# Nanobody swaps against a Sce7726 family protein

The target was a Sce7726 family protein from Xanthomonadales, possibly a single domain of it.

Target sequence: MRELQIKQALAGHLAKEAEINQVSLIEELRLHGGEVRADLVLVEQMHCFEIKSEADSLARLINQGSRYGWVFDRVTLVMAPCHVARAMELLPPWWGAMVVDSQTGTFRRLREAGLNVRHKATSLASILNREEALEVLRREGLIKGWRSKSLYLIQQHIVQTFELDEIREHIRAALLARAGSVSSLH

Starting nanobody, numbered sequentially along the chain: QVQLQESGGGLVQAGGSLRLSCAASGILENVVAMAWYRQTPGKQRERIAIIDVGGYTGYVDSVKGRFTISRDDAKNTMYLQMNSLIPEDTAVYYCNLQRFANGVLRAFWGRGTQVTVSS

All structures and outcomes here were computed, and none was confirmed by experiment.

## Round 1

N30→L replaced a CDR1 asparagine that hydrogen-bonded to Q8 on a target helix. Modelled binding moved sharply upward from the start, making this the running best. L30 only grazed target L4 and Q8, and framework W109 lost contact with target L185. These contacts did not explain so large a gain.

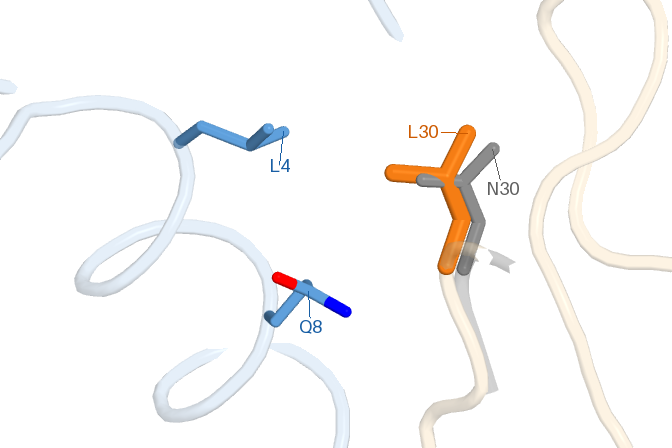
N30→L beside target L4 and Q8, with the old side chain gray, the new one orange and target residues blue. Each close-up shows one of several predicted models, with close polar atoms joined by dashes; the text counts only contacts that most of the models share.

## Round 2

G54→T and Y56→H changed CDR2, and G103→N changed CDR3. G54 had no steady contact, Y56 touched target T106 and hydrogen-bonded to the target's T104 backbone, and G103 paired backbones with target E27.

The prediction flagged a possible affinity gain, and all three swaps were carried forward. T54 packed on target A9, H56 kept T106 without the hydrogen bond, and N103 added packing to its E27 pairing. Giving the glycines side chains may have filled spare space, though no swap was isolated.

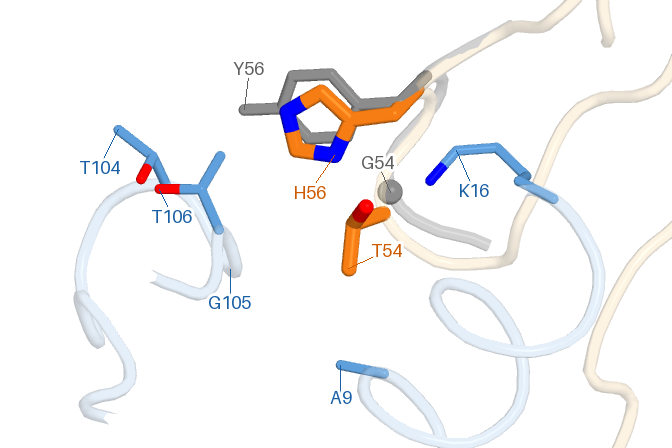
Y56→H and G54→T with target A9, K16 and T104–T106.

## Round 3

L30→N and V31→L in CDR1 accompanied V104→W in CDR3. L30 had grazed the target, V31's backbone hydrogen-bonded to target Q8, and V104 packed on target A179.

Predicted affinity was about level with the running best, which stayed. W104 spread across target L25, I26, V43, R178, A179 and V182, while N30 and L31 only brushed Q8. The tryptophan's broad packing may have offset the cost of undoing round 1.

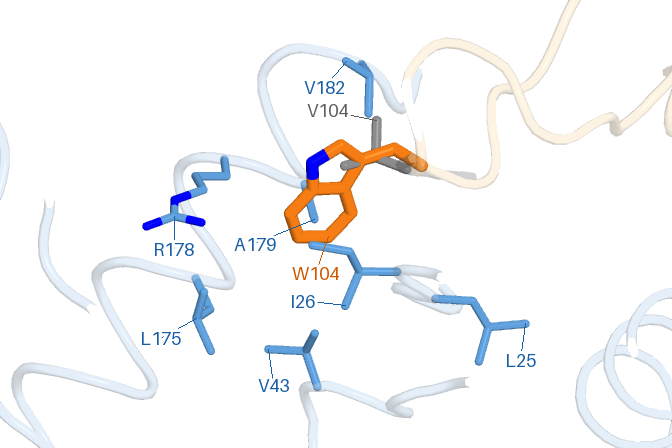
V104→W among target L25, I26, V43, R178, A179 and V182.

## Round 4

I50→L, V53→L and G58→A all fell in CDR2. On the target helix, I50 had packed against A15 and K16, V53 against Q8, and G58 had skimmed K16.

Modelled binding moved downward, and the swaps were dropped. L53 kept target Q8 and A58 packed on K16, but L50 lost A15 and binder T54 lost A9. The altered branching may have seated CDR2 less snugly.

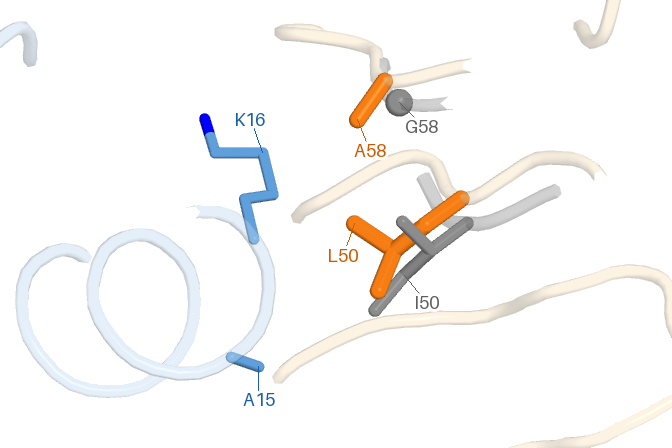
I50→L and G58→A beside target A15 and K16.

## Round 5

V32→I, D52→T and V104→I touched each CDR in turn. V32 had packed on target A11, and V104 on target A179. D52 lay against target G12 and K16, forming a salt bridge with the lysine.

The model flagged a possible affinity gain, and this became the running best. I32 added target Q8 and G12, I104 added R178, and T52 still packed on G12 and K16. The salt bridge appeared dispensable, and the isoleucines' extra reach plausibly helped, though the credit could not be divided.

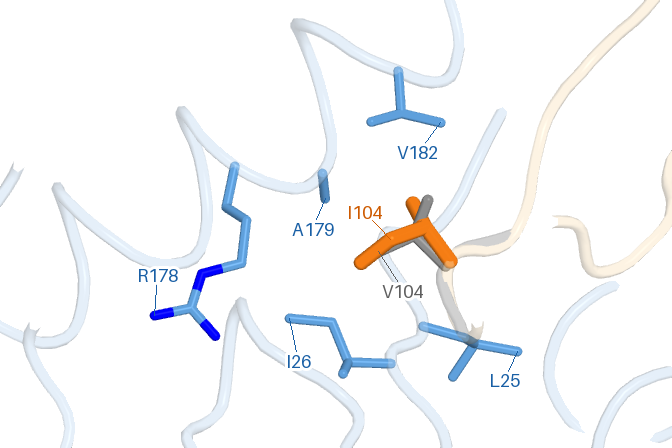
V104→I near target L25, I26, R178, A179 and V182.

## Round 6

I32→G, I50→E and T54→F replaced residues along the target helix: I32 on Q8, A11 and G12, I50 on A15 and K16, and T54 on A9.

Predicted affinity fell far below the running best, and the swaps were discarded. The pose shifted. E50 formed a salt bridge with target K16, and F54 reached target M1, Q5 and I6, among others. However, G32 barely met the helix, and framework R47 lost its hydrogen bonds to the target's A15 and K16 backbone. The new contacts apparently could not replace the original fit.

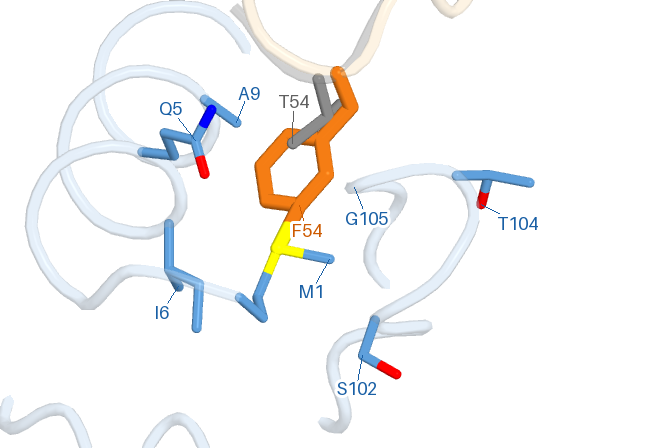
T54→F near target M1, Q5, I6, A9, T104 and G105, with the old binder laid onto the new pose.

## Round 7

L105→I changed a CDR3 residue that both packed on and paired backbones with L25, in a target strand.

Modelled binding moved downward, so leucine stayed. I105 still touched target L25 but lost the backbone hydrogen bond, and binder F100 lost its L25 contact. Branching closer to the backbone probably disturbed this strand pairing.

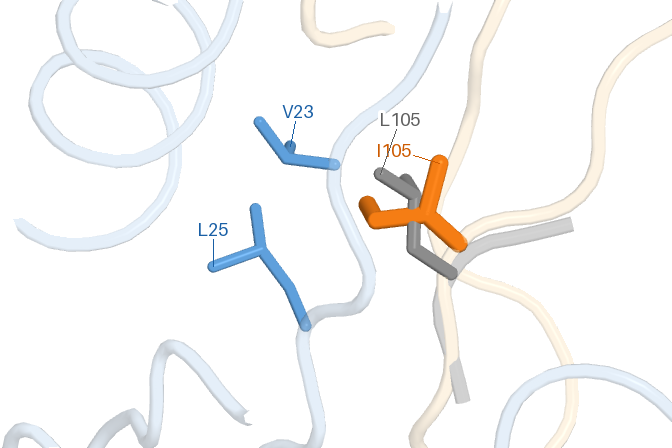
L105→I beside target V23 and L25.

## Round 8

N96→S shortened a CDR3 residue that just grazed Q22 in a target loop.

The prediction flagged a possible no-op for affinity, and the running best stood. S96 made no steady contact, suggesting that the asparagine's touch had mattered little.

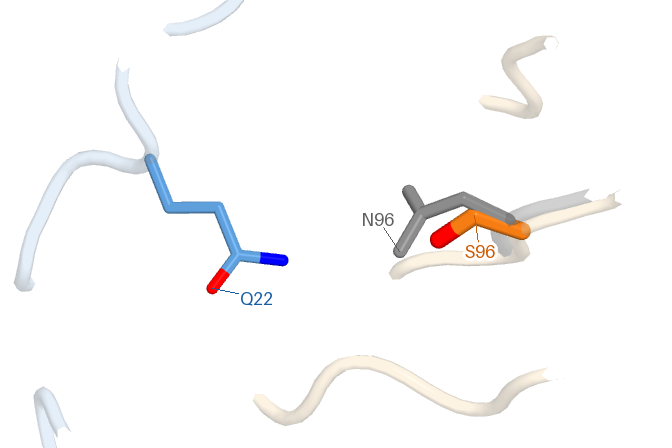
N96→S near target Q22.

## Round 9

I50→L was combined with F100→N and A107→H in CDR3. I50 had packed on target A15 and K16, F100 on target A11, L25, E27 and L40, and A107 had brushed target Q22.

The binder showed a large predicted affinity loss and was set aside. No reliable pose emerged, so contacts could not be read. Losing the ring that bridged the target's helix and strands was a plausible but unisolated cause.

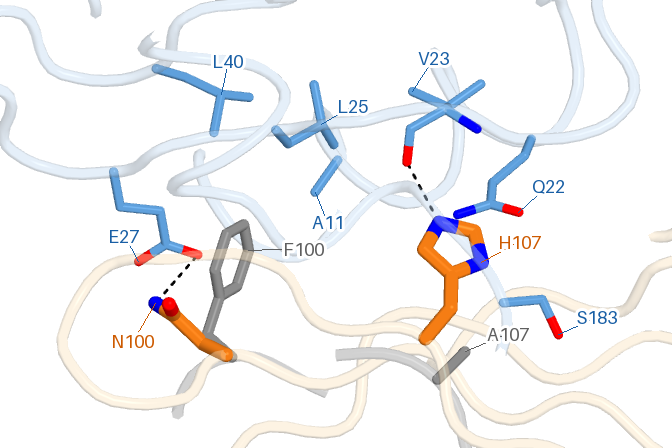
F100→N and A107→H with target A11, Q22, V23, L25, E27 and L40.

## Round 10

T52→L enlarged the CDR2 residue resting on target G12 and K16.

Modelled binding moved downward, and threonine was retained. L52 kept both contacts, but binder I32 and V53 lost target Q8, and binder I50 lost A15. Target G12 has no side chain, allowing a close approach, and leucine's bulk probably held the neighbouring residues away.

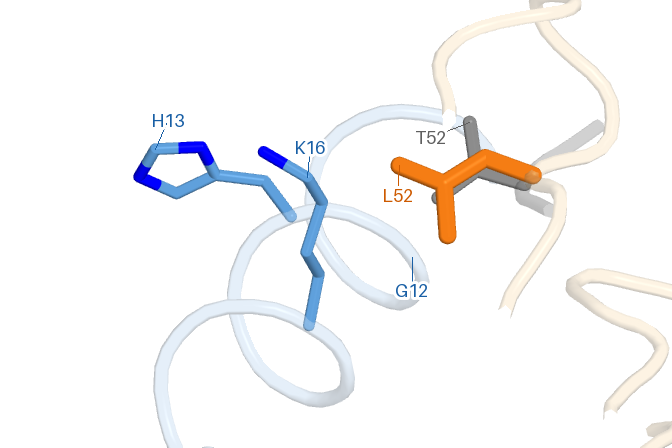
T52→L against target G12, H13 and K16.

## Round 11

L30→H, T54→S and R106→T spanned the CDRs. L30 had skimmed target L4 and Q8, T54 packed on target A9, and R106 had no steady partner.

The model flagged a possible large affinity loss, and nothing was kept. H30 only brushed target Q8, S54 traded A9 for G105, and binder T106 found no partner. Binder N103 also lost its backbone-to-backbone pairing with target E27. Removing the leucine favored in round 1 may have contributed.

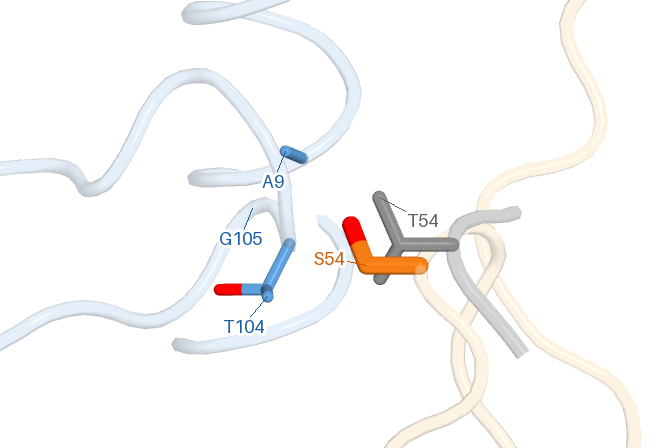
T54→S near target A9, T104 and G105.

## Round 12

V31→F in CDR1 joined T52→R and V53→A in CDR2. V31 had grazed target Q8, T52 packed on target G12 and K16, and V53 on Q8.

Predicted affinity dropped far below the running best, which stayed. F31's backbone hydrogen-bonded to target Q8 and R52 bonded to the G12 backbone, but A53 barely reached Q8. Binder R47 lost its bonds to target A15 and K16. A long, positive arginine beside that lysine may have crowded and repelled the helix.

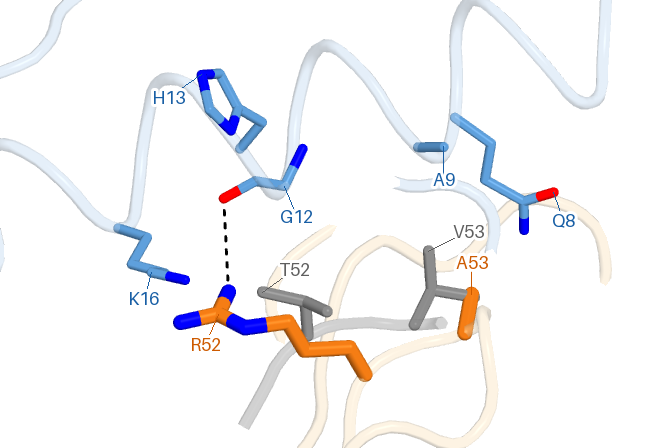
T52→R and V53→A with target Q8, A9, G12, H13 and K16.

## Round 13

T52→E came with L105→I and F108→L in CDR3. T52 had rested on target G12 and K16, L105 paired with target L25, and F108 had no steady contact.

Modelled binding moved steeply downward, and the swaps were abandoned. The model could not place the binder confidently. L105→I had already hurt alone, and glutamate may have been too long for position 52, despite a charge complementary to target K16.

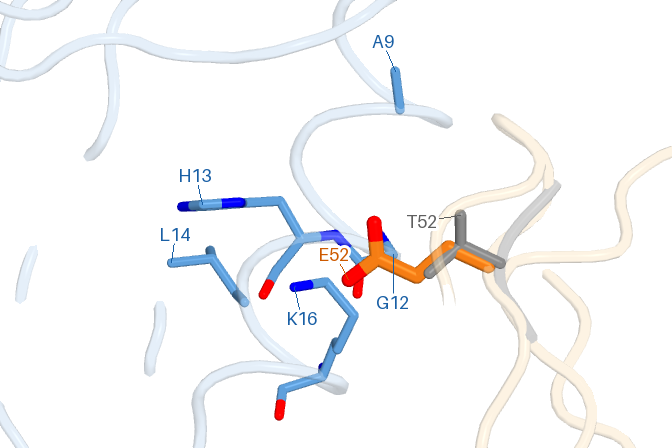
T52→E near target A9, G12, H13 and K16, with the variant laid onto the earlier design's pose.

## Round 14

V31→L and I32→N in CDR1 accompanied A107→H in CDR3. V31 had brushed target Q8, I32 packed on target Q8, A11 and G12, and A107 skimmed target Q22.

The prediction flagged little change in affinity, leaving the running best in place. L31 had no steady contact. N32 kept target A11 and hydrogen-bonded to the G12 backbone, while H107 packed on target Q22 and bonded to the V23 backbone. These polar contacts may have balanced packing lost at binder T54, H56 and F100.

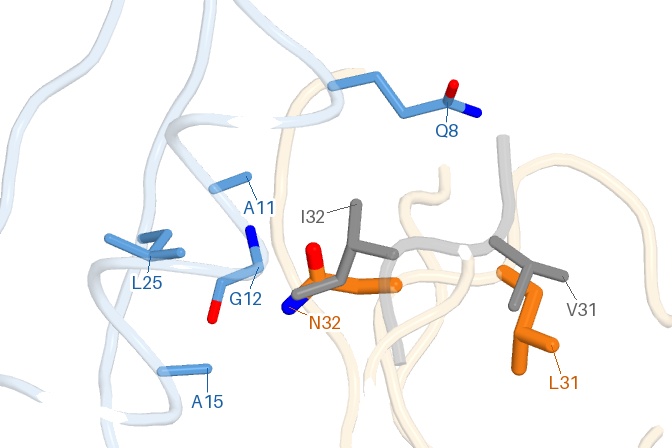
I32→N and V31→L near target Q8, A11, G12 and A15.

## Round 15

I50→L was tried with N103→D and L105→A. I50 had packed on target A15 and K16, while N103 and L105 paired backbones with target E27 and L25, respectively.

The binder showed a predicted affinity loss, and the swaps were not kept. Those contacts all survived, but D103 brought negative charge close to target E27, and A105 offered L25 less hydrophobic surface. Either could have contributed, as could binder I32 losing target Q8 and G12.

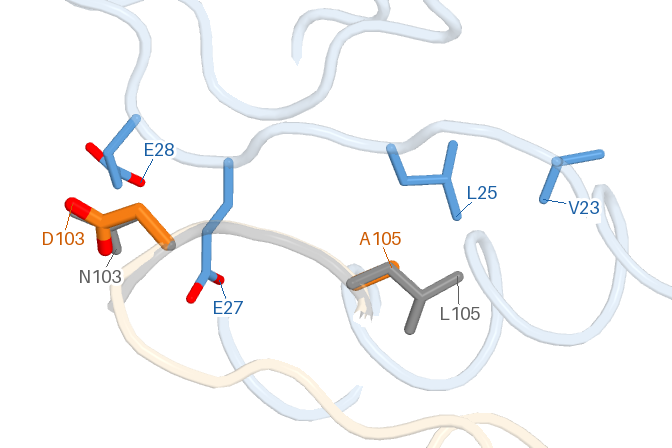
N103→D and L105→A along target V23, L25, E27 and E28.

## What the predictions favor

The overall best came from round 5, with far stronger predicted binding than the start and a confidently modelled interface. It carried N30→L, V32→I, D52→T, G54→T, Y56→H, G103→N and V104→I.

Final sequence: QVQLQESGGGLVQAGGSLRLSCAASGILELVIAMAWYRQTPGKQRERIAIITVTGHTGYVDSVKGRFTISRDDAKNTMYLQMNSLIPEDTAVYYCNLQRFANNILRAFWGRGTQVTVSS

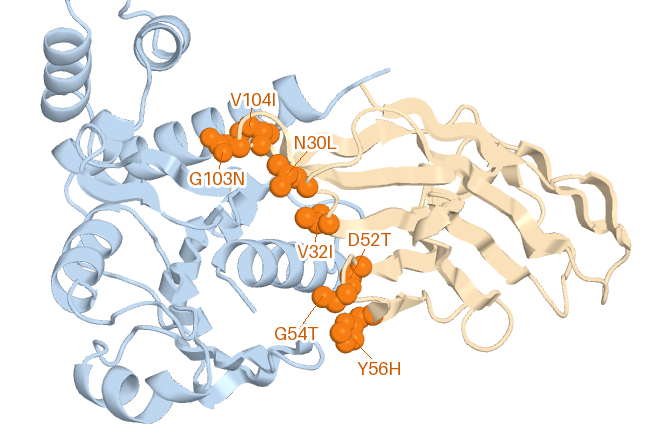
The final complex, with the target pale blue, the binder pale orange and side chains that differ from the start as orange spheres.

Along the target helix from Q8 to K16, the predictions favored compact, branched binder residues: I32, I50, T52, V53 and T54. Framework R47 added hydrogen bonds to the helix backbone, and H56 packed on target K16, G105 and T106. Binder L30 was favored despite its faint contacts.

At the target strand, they favored backbone pairing through a neutral residue at binder 103 and leucine at 105, with aromatic F100 bridging to the helix. Binder 104 suited a hydrophobic side chain facing target R178 and A179.

The predictions argued most directly against bulk at binder 52 and isoleucine at 105. Evidence from combined swaps also cautioned against replacing I50 or F100, cutting position 32 to glycine, placing an acid beside target E27, or trading close helix packing for a salt bridge to target K16.